How does a binder grip a surface where positively charged arginines lie among greasy leucines and prolines? The charges need water or polar partners, while the hydrocarbon prefers to be covered. That is the problem posed by this site on the protein component of bacterial ribonuclease P, and our binder is a nanobody.

Target: MAAQARGRRLSTPHFGLTLAPRPVGSPRLGLVVSRRLGKAVRRNRVKRLLREYFRRHRALLPPADIIIVARKGAAALSYGEVQAELNRLLLPRARSGEGEKT

Starting nanobody: QVQLVESGGGLVQAGGSLRLSCAASGSISSNNVMGWYRQAPGKERELVAAINRGGSTYYADSVKGRFTISRDNAKNTVYLQMNSLKPEDTAVYYCNFEMWLFYGGDIRYKQYWGKGTPVTVSS

This is the structural model for those sequences.
């Protein structure tokens, strides 16, 4: 946690994200879903949605340890809402035209 | 700096096939993602397919089963095989190259685009 806190920190209304570099290697997902977010069924649903997002977008994700902390309200989100929030931070190509053309 | 050279676009009848190619050169990191976006008139640019250096792929739902992305890591070249083309696939297709650079605790993102290659699928 301390080493990951020194990586790039990003947030959305319902998730906190920490990216710790892996200069060589595949992206890896870590999840933190507190018991304070609700009953086990709701927490497991949040975990399932985040794992599905990761599985579907693995090819697009930065080569980092990606730690996602679910925040208040996350359990009420649909998959589409999870995807929209995470894409804004993890898939900058979807939000930005920045970068050099050849 | 990274330069991208695209080829393979054109006019094709519905049901036909095209193969797009894009070669990247320059200062290329070991961790990169190559792919294709497309933009039809009056529509937003959308991600079509992407492939990382390890071979993991992503496809938009609209092209799954019809398009295949592949890459040659030694040549830093990405290919998009487009089969069973539909008029709805008509767009300018842009090669995309992106890489992540890590410096201590910093993460930098670099993204490069091809000039675009028009694809027209006639009915």
């Amino acid at each position: 946690m301390a080493a990951q806190a020194r990586g790039r920190r990003l947030s959305t209304p319902h998730f906190g994200l920490t990216l710790a570099p892996r200069p060589v290697g595949s992206p890896r997902l870590g999840l933190v879903v507190s018991r304070r977010l609700g009953k086990a069924v709701r927490r497991n649903r949040v975990k399932r949605l985040l794992r599905e997002y990761f599985r579907r977008h693995r090819a697009l994700l930065p080569p980092a340890d990606i730690i996602i902390v679910a925040r208040k309200g996350a359990a009420a989100l649909s998959y589409g809402e999870v995807q929209a929030e995470l894409n804004r931070l993890l898939l900058p190509r979807a939000r930005s035209g920045e970068g050099e053309k050849t | 700096q990274v330069q991208l050279v695209e080829s393979g676009g054109g006019l094709v009848q519905a049901g036909g096939s095209l193969r797009l190619s894009c070669a990247a050169s320059g200062s290329i990191s070991s961790n990169n993602v190559m792919g294709w976006y497309r933009q039809a008139p009056g529509k937003e640019r959308e991600l079509v397919a992407a492939i990382n250096r390890g071979g993991s792929t992503y496809y938009a739902d609209s092209v799954k089963g019809r398009f295949t992305i592949s890459r040659d890591n030694a040549k830093n070249t990405v290919y998009l095989q487009m089969n069973s083309l539909k008029p709805e696939d008509t767009a300018v297709y842009y090669c995309n190259f992106e890489m992540w650079l890590f410096y201590g605790g910093d993460i930098r993102y670099k993204q490069y685009w091809g000039k675009g290659t028009p694809v027209t699928v006639s009915s």

Residues are numbered sequentially along each chain, not by an antibody scheme. Every structure and binding effect here comes from computation rather than measurement. Each design mutates the parent sequence, meaning the best one so far.

How would you characterise the effect of N52L, in CDR2, on binding?

Prediction: Strongly unfavourable. The binder's N52 only grazes target R58 and A59, yet with leucine there the complex cannot be modelled confidently. So light a contact does not explain the loss, though a bulkier side chain may lack room.

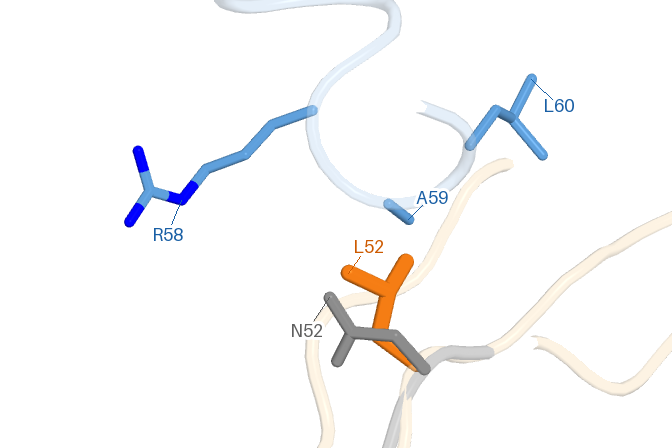
N52L laid onto the parent's pose near target R58, A59 and L60, with the old side chain gray, the new one orange and target residues blue. Throughout, dashed lines are the polar contacts of just the one model drawn; some don't hold up in repeat predictions, and the text doesn't count them.

Does N52Y+W100F+Y112N hurt binding?

Prediction: Yes, badly. No reliable pose emerges. In the parent's CDR3, W100 rests on target P62 and P63, which phenylalanine might cover less fully, while Y112 makes no lasting contact. Position 52 also grows again, so the blame cannot be assigned.

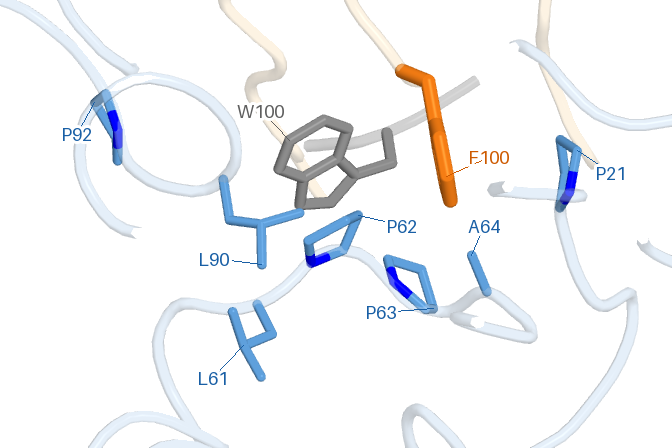
W100F with target P62, P63 and P92.

I'm curious: does G105W, in CDR3, hold the target more firmly than the parent sequence does?

Prediction: No, about as firmly. Glycine skims target R6, G7 and R8, whereas tryptophan lies against R6, G7 and P21. Covering more of this patch apparently earns little.

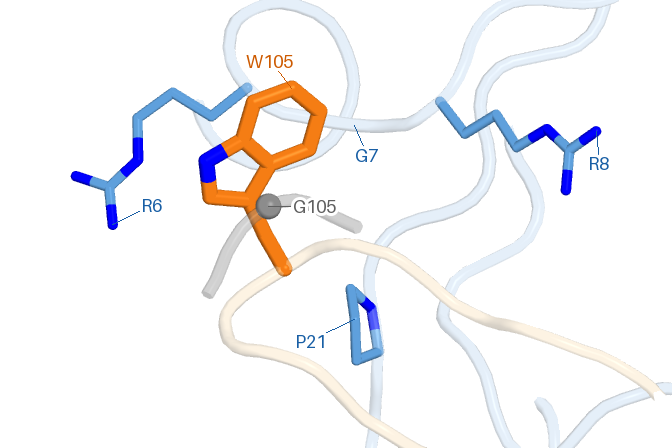
G105W with target R6, G7, R8 and P21.

What is the effect of Y58W+G105S on binding?

Prediction: Favourable. In CDR2, Y58 contacts target H57 and L60, while W58 settles on L60. S105 only brushes target R6 and R8. A broader ring may suit the greasy leucine, but neither mutation is tested alone. Both enter the parent sequence.

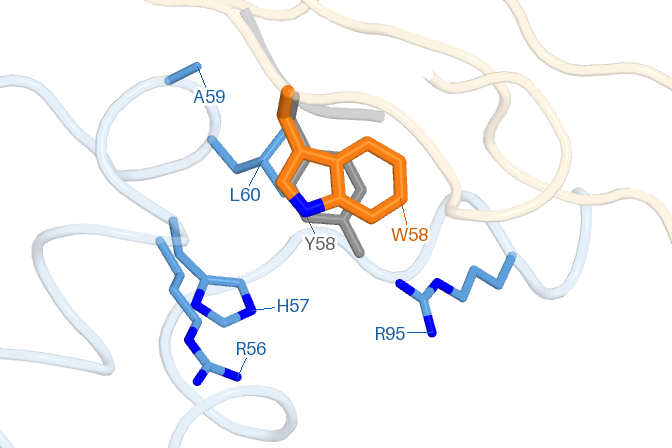
Y58W with target H57, A59 and L60.

Does N52M+Y109K+K110N weaken binding?

Prediction: Yes, severely. The binder has no trustworthy placement. In the parent, N52 sits against target A59, and CDR3's Y109 and K110 against target P92 and T102. Lysine at 109 trades a ring for a positive charge near target R93, plausibly a poor exchange, but changing N52 might suffice.

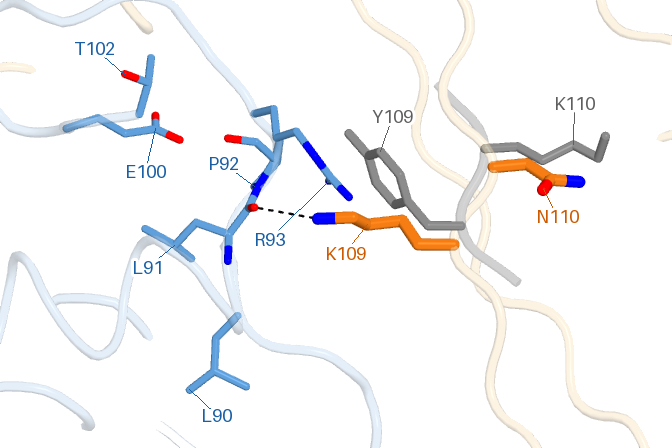
Y109K+K110N with target P92, R93, E100 and T102.

Would N52Q leave the target more firmly bound?

Prediction: No, far less firmly. The pose becomes uncertain. Glutamine keeps asparagine's amide and adds just one methylene, which suggests that size or geometry beside target A59 matters more than polarity alone.

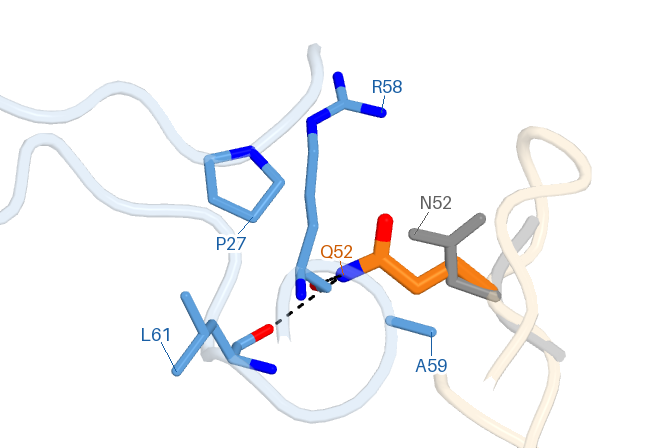
N52Q with target R58, A59 and L61.

How would you describe the effect of N52F?

Prediction: Strongly unfavourable. A rigid ring replaces the small amide against target A59, and no convincing complex results. This too fits a cramped position, although the asparagine could instead be shaping CDR2.

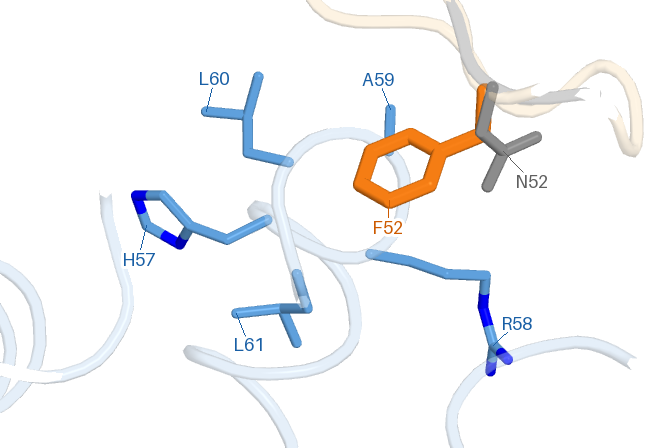
N52F laid onto the parent's pose near target R58, A59 and L60.

Does W58Y+F102Y+Y103F hurt binding?

Prediction: Yes, it hurts. Y58 contacts target H57 as well as L60. In CDR3, F102 lies on target P21 and A64, whereas Y102 reaches P21, R22 and P23 and hydrogen bonds to the backbone of P63. Position 103 stays clear of the target. The added contacts do not explain the decline; losing W58 or displacing water with a hydroxyl might.

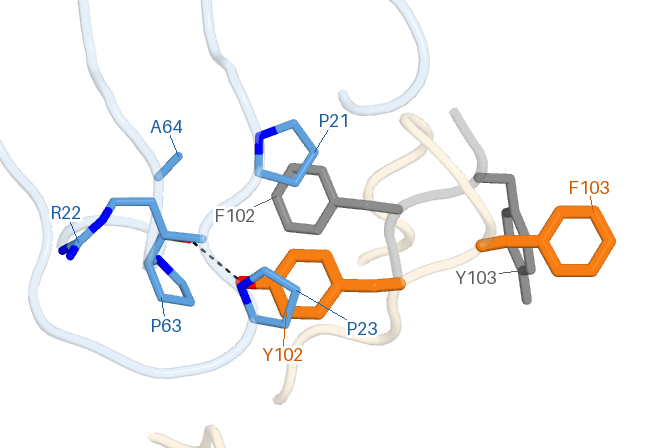
F102Y+Y103F with target P21, R22, P23, P63 and A64.

Do you expect R53S, in CDR2, to tighten the hold on the target?

Prediction: Yes, it holds more firmly. Neither side chain makes steady contact, so contacts offer no explanation. Removing a positive charge may ease repulsion from this arginine-rich target. S53 joins the parent sequence.

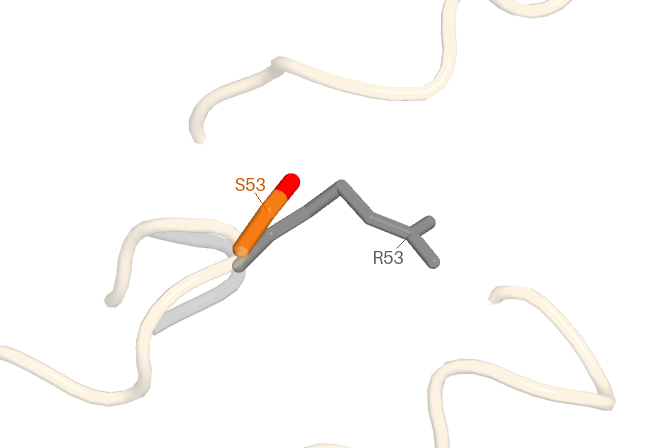
R53S, with no target residue close enough to draw.

What does Y103F alone do to binding?

Prediction: Essentially nothing. Neither ring engages the target, although the binder's framework Y37 loses its contact with target R93. This hints that the earlier triple mutant suffered from its changes at 58 or 102.

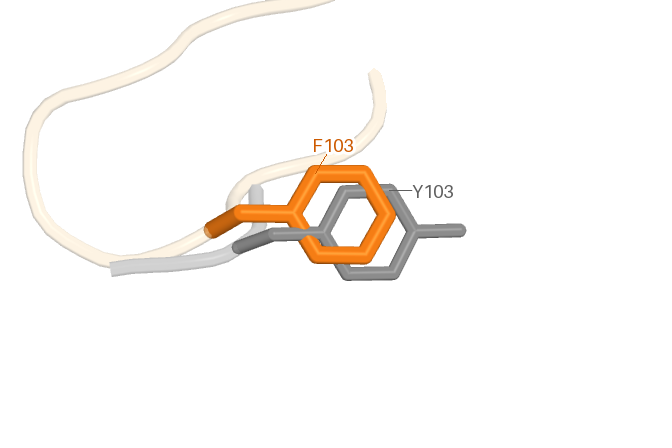
Y103F, with no target residue near enough to show.

Does S56G+D106A impair binding?

Prediction: Yes, it does. CDR2's S56 rests on target R58 and A59, while glycine scarcely reaches A59. CDR3's D106 grazes target R8, and alanine loses touch. The binder's I107 also loses a backbone hydrogen bond to R8, and its E98 gives up a salt bridge to target R93 while gaining contact with P92. A looser CDR2 or the loss of a helpful negative charge could be responsible.

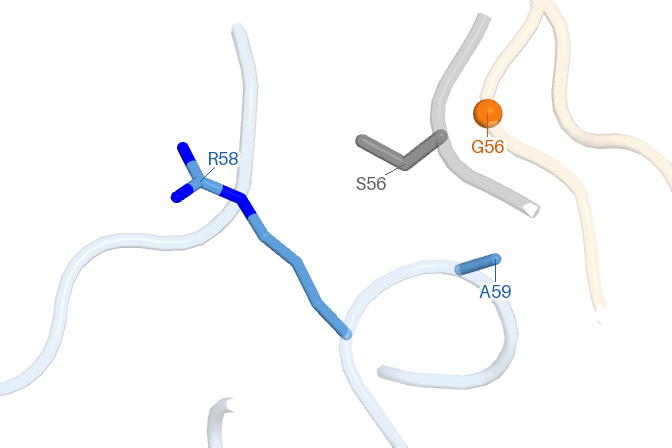
S56G with target R58 and A59.

I wonder whether S30R+T57I+E98V binds more firmly than the parent sequence. What do you think?

Prediction: Yes, much more firmly. Position 30 in CDR1 and position 57 in CDR2 still only skim target P23 and A59, respectively. In CDR3, E98's salt bridge to target R93 gives way to V98 lying against P92. The pose shifts: the binder's Y109 and Q111 gain hydrogen bonds to the R93 backbone, while Y37 leaves R93 and S56 leaves target R58. Valine against proline may allow a closer fit, but no design isolates it. All three mutations are carried forward.

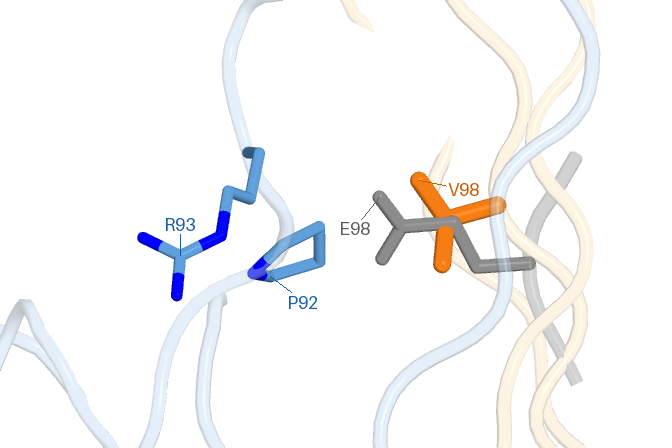
E98V with target P92 and R93.

How would you characterise the effect of S105N?

Prediction: Neutral. Serine lightly touches target G7, R8, L19 and P21, while asparagine contacts R6 and hydrogen bonds to its backbone. An exposed bond may merely replace one made with water.

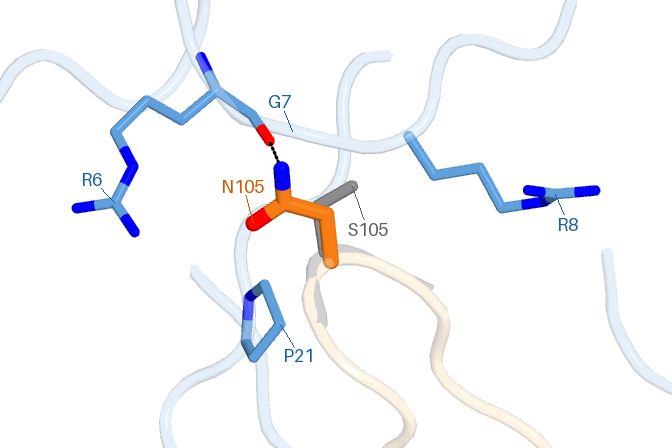
S105N with target R6, G7, R8 and P21.

Does R108P, in CDR3, hurt binding?

Prediction: No, it is essentially unchanged. Proline keeps arginine's contact with target T102. The binder's R45, F102 and I107 pick up contacts with target S96, R22 and P63, respectively, without clear benefit. The loop seems to tolerate both the stiffening and the lost charge.

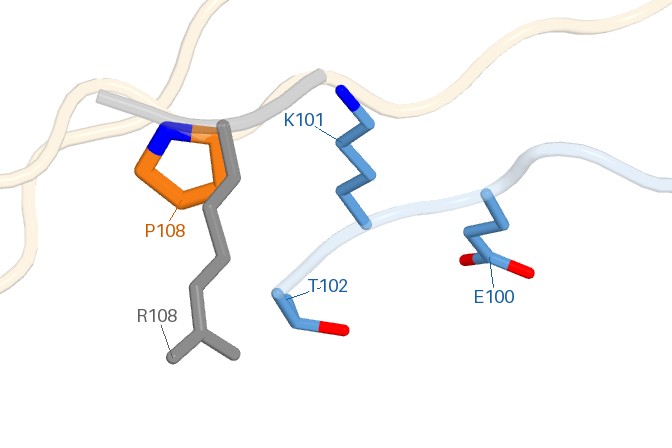
R108P with target E100, K101 and T102.

Would N52Y+W100L+R108L secure the target more firmly?

Prediction: No, far less firmly. No dependable pose is found. In the parent, W100 spans target L61, P62, P63 and P92, a patch leucine probably cannot cover, and R108 touches target T102. Yet the binder's N52, beside target A59, is enlarged too, so the cost of losing tryptophan remains unknown.

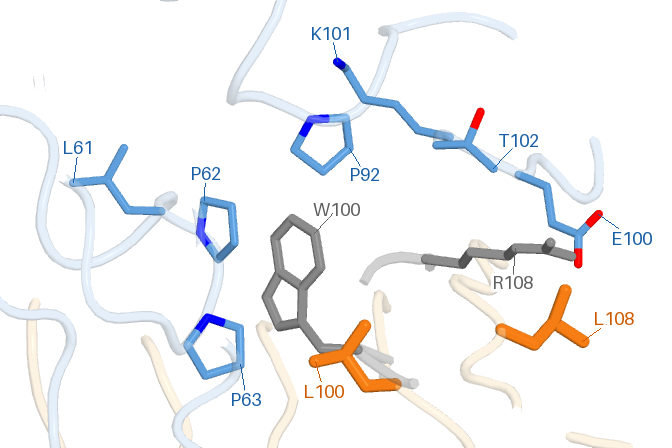
W100L+R108L laid onto the parent's pose near target L61, P62, P63, P92 and T102.

What is the effect of R30L+R108K?

Prediction: Neutral. L30 grazes target P23 just as R30 does, and K108 lets go of target T102. Neither arginine appears essential, which argues against R30's charge driving the earlier gain.

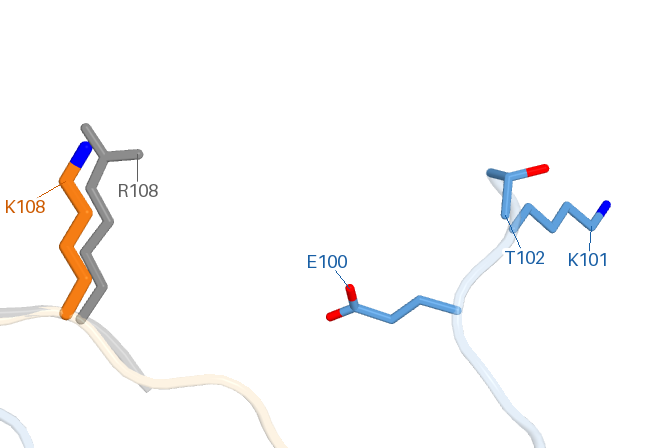
R108K with target E100, K101 and T102.

Does W58L+S105V harm binding?

Prediction: No, it stays about the same. L58 keeps tryptophan's contact with target L60 but not H57, and the binder's A50 takes over from L47 against L60. V105 remains loosely placed near target R8, L19 and P21. Covering L60 may matter more than having an aromatic ring, though the paired mutations could offset each other.

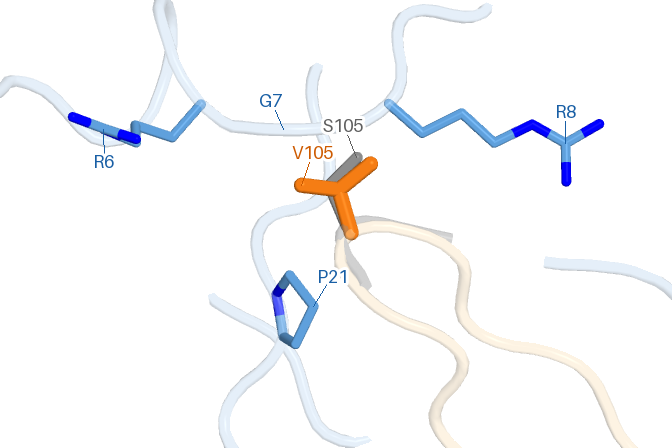
S105V with target R6, G7, R8 and P21.

The best design overall carries S30R+R53S+T57I+Y58W+E98V+G105S. It is predicted to bind far better than the starting nanobody, with a confidently modelled interface.

Final sequence: QVQLVESGGGLVQAGGSLRLSCAASGSISRNNVMGWYRQAPGKERELVAAINSGGSIWYADSVKGRFTISRDNAKNTVYLQMNSLKPEDTAVYYCNFVMWLFYGSDIRYKQYWGKGTPVTVSS

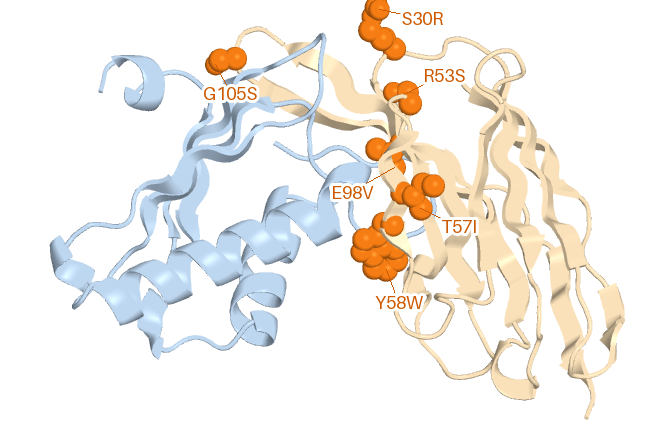
The final complex, with the target pale blue, the binder pale orange and side chains that differ from the start as orange spheres.

So what does this target want? The predictions favor hydrophobic cover for its prolines and leucines. The binder's W100 and F102 lie across the patch around target P63, its V98 and Y109 meet P92, and its L47 and W58 cover L60, with leucine also tolerated at 58. Polar anchors surround this core: binder N31 bonds to the backbone of target P23, Y109 and Q111 to that of R93, and D106 and I107 engage R8.

The predictions also favor asparagine at binder position 52, serine over arginine at 53, and keeping S56 and D106, though that pair is only tested together. Positions 30, 103, 105 and 108 appear forgiving. Above all, avoid enlarging residue 52, and do not assume that an extra contact or hydrogen bond will improve predicted binding.